Tuning a minibinder against a Mucorales YCII-related protein

The starting design is a helical minibinder of 80 residues that rests mainly on its first and fourth helices. Its target is a YCII-related domain-containing protein from Mucorales, possibly just one domain of it. All structures and binding outcomes here are computed predictions, with no assay behind them.

Target sequence: MNALRSIQLLNRYQSRVYSTQGKNLFLVIVHDYKDKDALQRRLNAREKHLERAKQSLHSGVIQSGGPLLDSHEGGKMVGSALVVQASSEAEVHQLIKDDPYIEGKVWEKWEIYPYKLALKADKA

Starting binder: MLTRDEKERLFTAWAVADEMLDGQPRPGESPNERLRRALELAARQSREMAAHVDEVARVMRENPGKDTLASLHQAMLAQQ

In silico complex, binder last:
């Protein structure tokens, strides 16, 4: 086996490995404003937010998401949890900043955690 | 009758249920049909909503033309 062929094979292997290291997942915890008018503002912005969220779900940018509650029985909405697919944490920050819930003063602040999906239930 | 806090909790339960139904779309469903389906789901998920489901449904009947949670929330808050 000549050295040139060995170099070419290694280069193709390295290229495949780098190209399969694609987008990553991030867990995002969003915290809502908590004033007495916050629910009305959320409802006012909700249609635009959900239209964007459906597009993001279809594209795979959002893998899953939903509201956070302070209780299952009689609870208030206090935020959101999202699993986001993105190339970087900076991209996740920008995705959140562009959401209609920011302009509508629904979402106040957020935390981003690098994430791996290790286990997933087969059925609900 | 219902306090503001009770109305907020009921509309929260309704909004959560409506958001869950985005994963279960029905082709050709009208906005009011969607609101009703969400109300029924909310009543299955919340004992407080189940206890008040008829009062919440009455808000829909008394406000024809209001087909968003935002507009119905305002209508319900305006009641004494």
């Amino acid at each position: 086996m000549n050295a040139l062929r060995s170099i070419q094979l290694l280069n193709r292997y390295q290229s495949r490995v780098y190209s399969t290291q694609g987008k990553n997942l991030f867990l995002v915890i969003v915290h809502d404003y908590k004033d007495k008018d916050a629910l009305q503002r959320r409802l006012n912005a909700r249609e635009k937010h959900l239209e964007r969220a459906k597009q993001s779900l279809h594209s795979g940018v959002i893998q899953s998401g939903g509201p956070l509650l302070d209780s299952h029985e009689g609870g208030k909405m206090v935020g959101s949890a999202l699993v986001v697919q993105a190339s970087s944490e900076a991209e996740v920050h920008q995705l959140i900043k562009d959401d209609p819930y920011i302009e509508g003063k629904v979402w106040e602040k957020w935390e981003i955690y690098p994430y791996k999906l290790a286990l997933k239930a087969d059925k609900a | 009758m219902l306090t503001r806090d009770e109305k907020e909790r009921l509309f929260t339960a309704w909004a959560v249920a409506d958001e869950m139904l985005d994963g279960q779309p029905r082709p050709g469903e009208s906005p009011n049909e969607r609101l009703r389906r969400a109300l029924e789901l909310a009543a299955r998920q919340s004992r407080e909503m189940a206890a008040h489901v008829d009062e919440v449904a009455r808000v829909m009947r008394e406000n024809p033309g209001k087909d968003t949670l935002a507009s119905l929330h305002q209508a319900m808050l305006a009641q004494q």

Binder helix 1 runs past the target's Asp37, Leu39, Arg46 and Leu50 and along its loop from Gly74 to Met77. Helix 4 covers target Leu39, Gln40 and Leu43, while helix 3 reaches target Glu73. Each design below is made from, and compared with, the baseline, meaning the best design so far.

1. Is p.Thr12Gln + p.Ala15Asp predicted to bind more poorly than the baseline? Yes, far more poorly. In helix 1, binder Thr12 lies against target Lys76 and Met77, and Ala15 makes a backbone hydrogen bond to target Arg46. The variant has no reliable pose. Extra length or charge may fit badly here, though either substitution could be responsible.

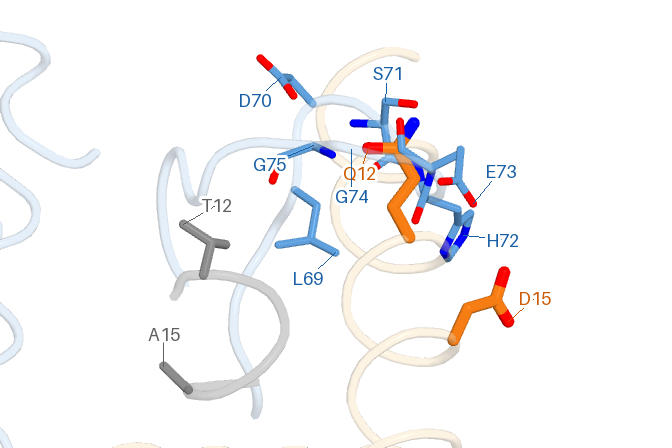
Close-up of p.Thr12Gln + p.Ala15Asp laid onto the earlier pose near target Leu69 to Gly75, with old side chains gray, new ones orange and target residues blue. Only one of the repeated predictions is pictured each time, with dashes for its possible hydrogen bonds; the text follows the consensus of the predictions, so the two can differ.

2. Does p.Arg47Ala + p.Gln74Lys improve predicted binding? No, it is a large step backward. Binder Arg47, in helix 3, packs against target Glu73 with a salt bridge and a backbone hydrogen bond, whereas alanine hardly reaches it. Binder Glu48 loses its bond to that glutamate too. In helix 4, Gln74 and its lysine replacement both just brush target Gln40. The visible damage centers on position 47, but that does not clear the lysine.

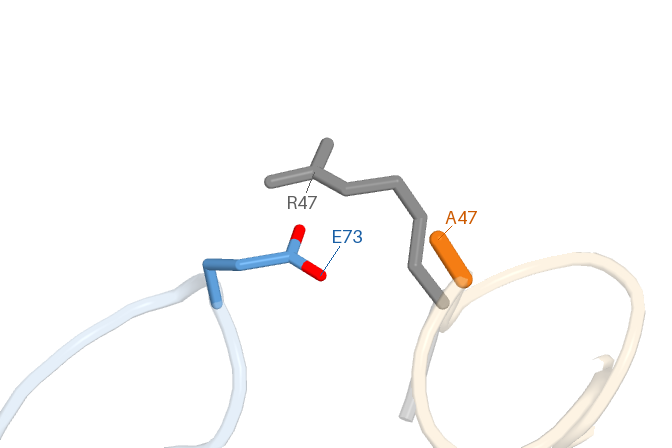
Close-up of p.Arg47Ala with target Glu73.

3. Is modelled binding impaired by p.Glu19Ser + p.Gln74Asn? Yes, severely. Binder Glu19 in helix 1 rests on target Leu50, and Gln74 grazes target Gln40. With both side chains shortened, no dependable pose emerges, and those modest contacts do little to explain so large a loss.

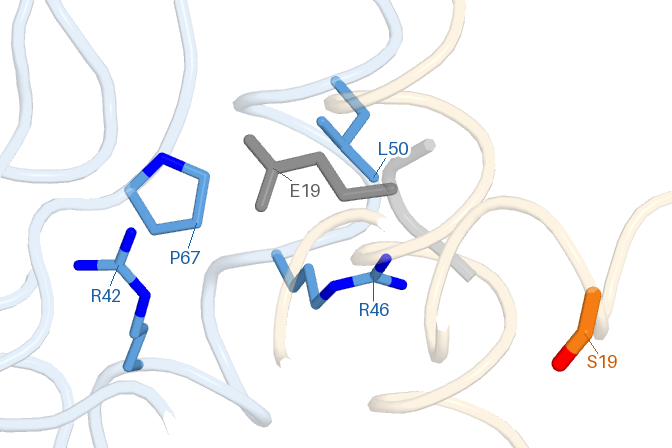
Close-up of p.Glu19Ser laid onto the earlier pose, with target Arg42, Arg46, Leu50 and Pro67.

4. Should p.Arg47Pro + p.Met76Phe raise, lower or preserve predicted affinity? It raises it, and both substitutions enter the baseline. Proline gives up the binder's hold on target Glu73, and binder position 76 makes no steady contact as either residue. Elsewhere, binder Arg9 settles against target Lys76, and Glu19 gains a salt bridge to target Arg46. The benefit may be indirect, and the Arg47 salt bridge appears dispensable.

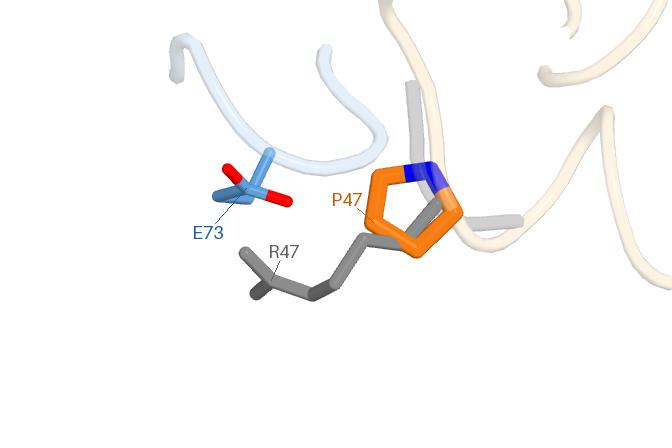
Close-up of p.Arg47Pro with target Glu73.

5. Would p.Asp5Leu + p.Gln74Ala be expected to bind less well than the new baseline? Yes, much less well. Binder Asp5 forms a salt bridge with target Lys76, which leucine cannot do, and Gln74 now packs against target Gln40. The variant finds no convincing pose. This is the third heavy loss involving Gln74, although each includes another substitution.

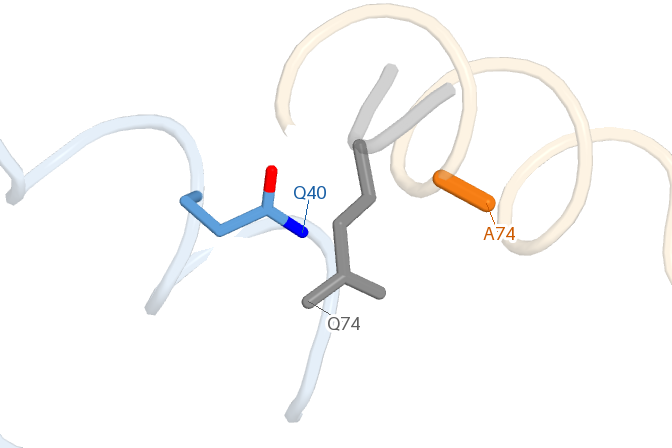
Close-up of p.Gln74Ala laid onto the earlier pose, with target Gln40.

6. Is p.Ala70Thr + p.His73Gln a predicted improvement? No, it falls far behind. In helix 4, binder Ala70 touches target Leu43 and makes a backbone hydrogen bond to Gln40; threonine instead bonds to the Leu43 backbone. Binder His73 covers target Leu39 and Leu43 and hydrogen-bonds to Gln40, while glutamine keeps only Leu43. Thinner coverage of these greasy leucines plausibly contributes.

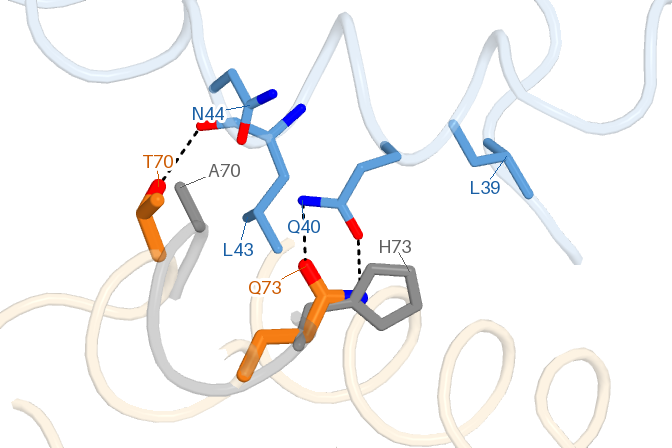
Close-up of p.Ala70Thr + p.His73Gln with target Leu39, Gln40, Leu43 and Asn44.

7. Does p.Ala51Arg + p.His73Tyr impair computed binding? Not at all: it enhances it, and the pair joins the baseline. Binder Tyr73 trades histidine's hydrogen bond for packing across target Leu39, Gln40 and Leu43, a surface suited to a broad aromatic ring. Binder Glu8 also gains a salt bridge to target Lys76, and Asp22 reaches target Lys54. Position 51 in helix 3 has no lasting contact before or after, so tyrosine is the likelier contributor, though it is not tested alone.

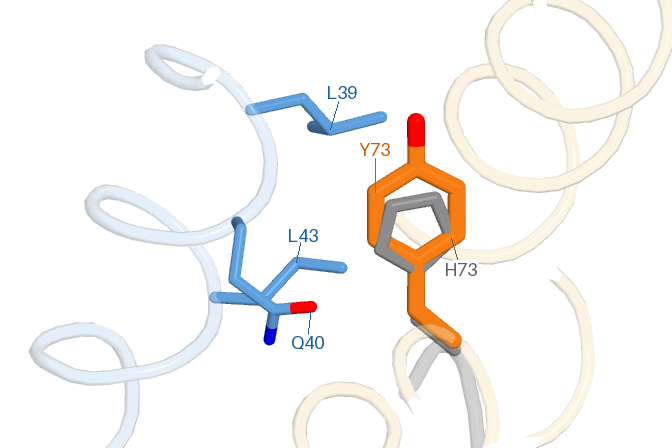
Close-up of p.His73Tyr with target Leu39, Gln40 and Leu43.

8. Is p.Asp5Asn + p.Tyr73Asp predicted to be stronger, weaker or neutral? Far weaker. Binder Asn5 keeps a hydrogen bond to target Lys76 but forfeits the salt bridge. Asp73 loses all of tyrosine's steady contacts, as might be expected of a short, charged side chain facing leucines. Binder Arg4 also lets go of target Lys36 and Asp37.

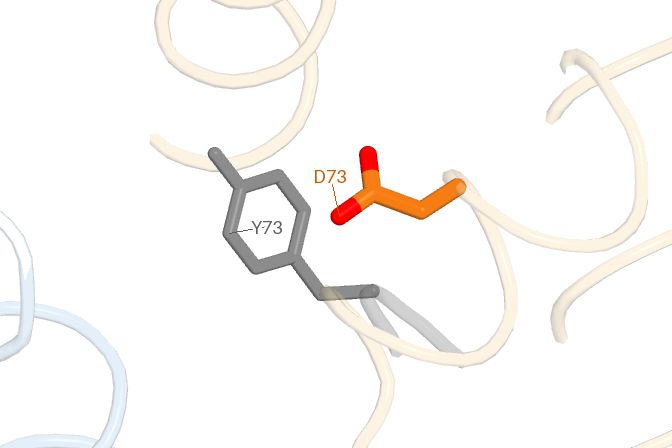
Close-up of p.Tyr73Asp with the old binder laid onto the new pose, where no target residue is near enough to draw.

9. Does p.Asp18Ser + p.Ala70Asn bind more poorly in the prediction? Yes, by a wide margin. Binder Asp18 in helix 1 packs against target Arg46 and pairs with its charge, while serine scarcely touches it. Asn70 hydrogen-bonds to target Gln40 and Asn44 and retains alanine's packing, yet binder Asp5 loses its bridge to target Lys76. New polar contacts, including binder Asp22 pairing with Arg46, apparently fail to compensate.

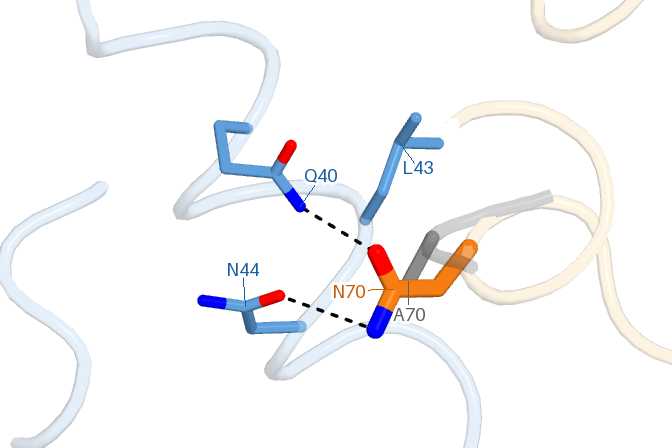
Close-up of p.Ala70Asn with target Gln40, Leu43 and Asn44.

10. Is p.Val53Lys + p.Tyr73Phe expected to beat the baseline? No, they are roughly equal, and the baseline stays. Binder position 53 in helix 3 makes no steady target contact either way. Phe73 covers target Leu39, Gln40 and Leu43 just as tyrosine does, suggesting that the ring matters more than the hydroxyl.

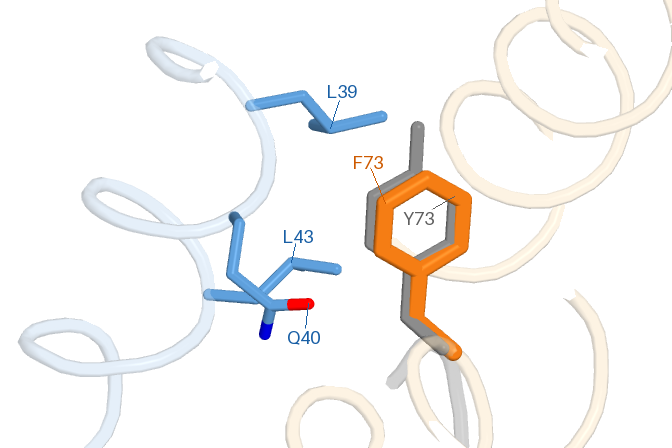
Close-up of p.Tyr73Phe with target Leu39, Gln40 and Leu43.

11. Does predicted binding suffer with p.Glu19Leu + p.Leu69Tyr? No, it is preserved, though neither substitution is kept. Binder Leu19 still touches target Leu50 and adds Pro67. In helix 4, Tyr69 keeps leucine's contact with target Leu43 and extends to Arg46. Meanwhile, binder Asp18 and Asp22 stop packing against target Arg46 and Lys54, respectively, so gains and losses may cancel.

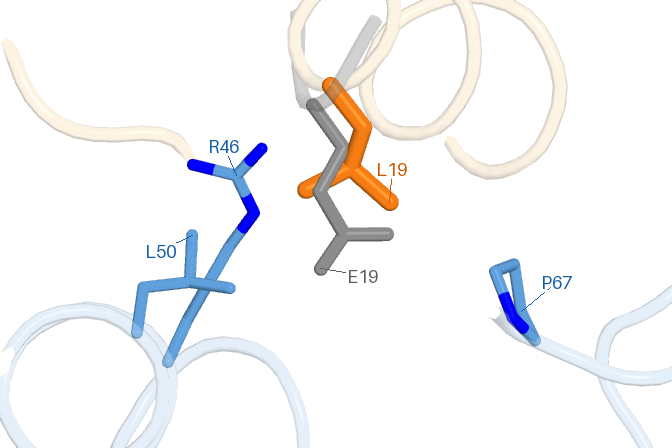
Close-up of p.Glu19Leu with target Arg46, Leu50 and Pro67.

12. Where does p.Ala15Phe + p.Tyr73Phe leave predicted affinity: higher, lower or level? Lower. Binder Phe15 packs against target Leu43, Arg46 and Met77, but alanine's backbone hydrogen bond to Arg46 disappears, as does binder Thr12's contact with Met77. Phe73 retains tyrosine's contacts and is tolerated in design 10, so suspicion falls on the bulk at position 15, which may nudge helix 1 out of place.

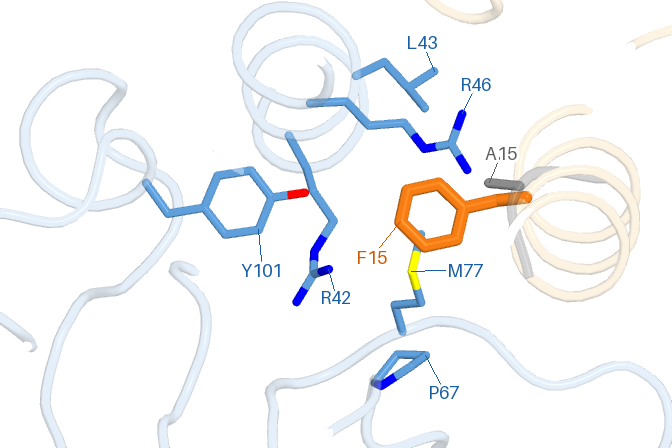
Close-up of p.Ala15Phe with target residues including Leu43, Arg46 and Met77.

13. Is p.Arg9Gln + p.Thr68Tyr modelled as a poorer binder than the baseline? Yes, it is. Binder Arg9 in helix 1 lies against target Gly74 and Lys76. Glutamine keeps Gly74 and hydrogen-bonds to its backbone, but gives up Lys76. In a binder loop, Tyr68 packs against target Glu47, which threonine only skims. Binder Pro47 also leaves target Glu73, so a looser grip on that target loop may outweigh the added packing.

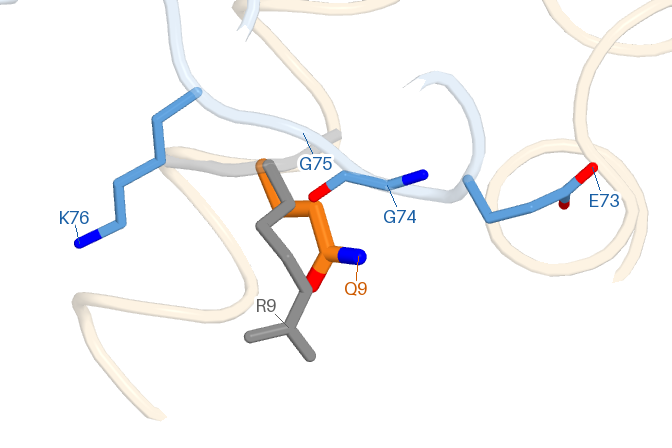
Close-up of p.Arg9Gln with target Glu73, Gly74, Gly75 and Lys76.

14. Does p.Val16Leu + p.Ala70Trp come out ahead in predicted binding? No, it is much worse. Binder Leu16 in helix 1 packs against target Pro67 and Leu69, which valine barely meets. Trp70 contacts target Gln40, Leu43 and Asn44 but lacks alanine's backbone hydrogen bond. As in design 9, binder Arg4 loses target Lys36 and Asp5 loses target Lys76, hinting that a larger residue at 70 shifts the whole binder.

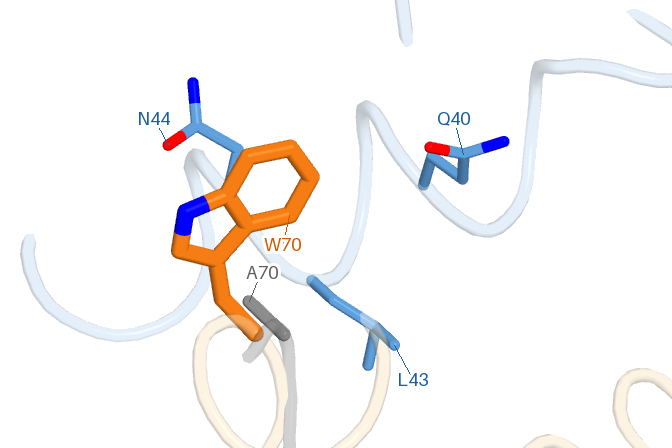
Close-up of p.Ala70Trp with target Gln40, Leu43 and Asn44.

15. Is binding predicted to be impaired by p.Thr12Ser + p.Pro47Lys? No, it is enhanced, and both are carried forward. Binder Ser12 keeps threonine's packing on target Lys76 and Met77 and adds a hydrogen bond to the Met77 backbone. Lys47 touches target Glu73, as proline does, and restores a backbone hydrogen bond there. Binder Arg9 gains a salt bridge to target Asp70 and a bond to the Gly74 backbone. Together, the substitutions seem to seat this target loop more snugly.

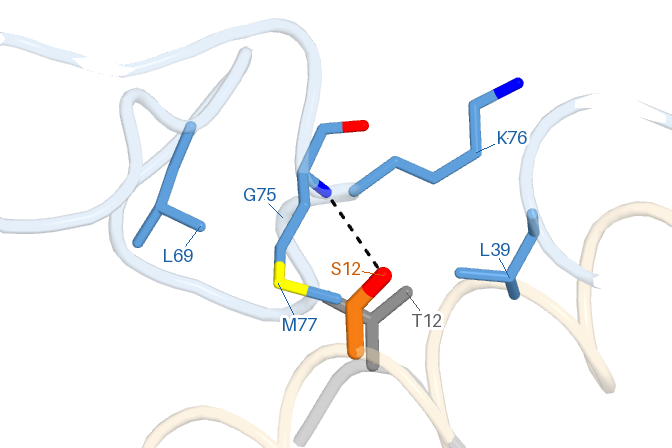
Close-up of p.Thr12Ser with target residues including Gly75, Lys76 and Met77.

16. Is p.Glu8Ser + p.Glu19Ser favorable, unfavorable or neutral for computed affinity? Neutral, so the baseline stands. Binder Glu8 in helix 1 packs against target Leu39 and Lys76 and pairs with the lysine's charge; serine hardly meets either. Ser19 replaces glutamate's packing and salt bridge with a hydrogen bond to target Arg46. Both bridges look expendable, perhaps because binder Asp5 and Asp18 serve the same partners. This also points toward p.Gln74Asn as the trouble in design 3, although the baseline has changed since.

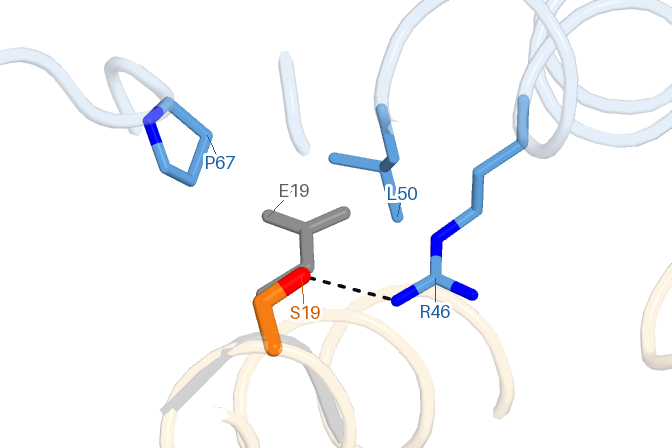
Close-up of p.Glu19Ser with target Arg46, Leu50 and Pro67.

The best overall is design 15, which has a confidently modelled interface and is predicted to bind far better than the start. It carries p.Thr12Ser + p.Pro47Lys on top of the earlier p.Ala51Arg, p.His73Tyr and p.Met76Phe.

Final binder: MLTRDEKERLFSAWAVADEMLDGQPRPGESPNERLRRALELAARQSKEMARHVDEVARVMRENPGKDTLASLYQAFLAQQ

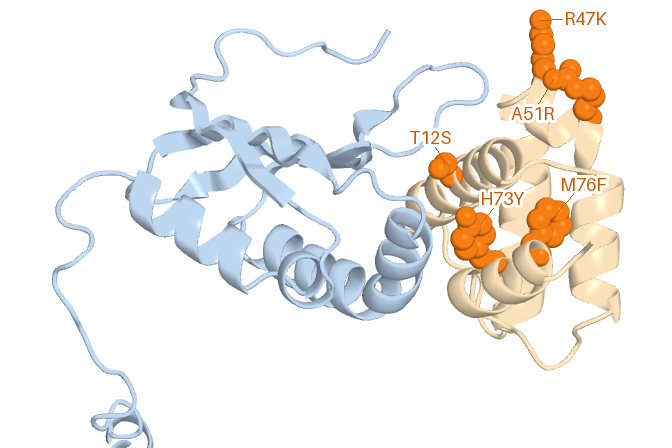
The whole final complex, with the target pale blue, the binder pale orange and side chains that differ from the start as orange spheres.

What does this target want? Every design changes two residues, so the lessons are inferences. On binder helix 4, the predictions favor tyrosine or phenylalanine at 73 over target Leu39, Gln40 and Leu43, with a small alanine at 70 and glutamine at 74 beside target Gln40.

On helix 1, they favor small residues at 12 and 15, near target Met77 and Arg46, flanked by complementary charges: binder Arg4 with target Asp37, Asp5 with target Lys76, Arg9 with target Asp70, Asp18 with target Arg46 and Asp22 with target Lys54. Lysine at binder 47 suits target Glu73 without needing a salt bridge, while binder positions 8, 19 and 69 appear more forgiving.

The predictions argue against enlarging binder positions 12, 15 or 70, putting glutamine or aspartate at 73, replacing Gln74 or Arg9, and removing the charge of Asp5 or Asp18. Above all, they favor keeping both helices seated over adding local contacts that disturb the rest of the interface.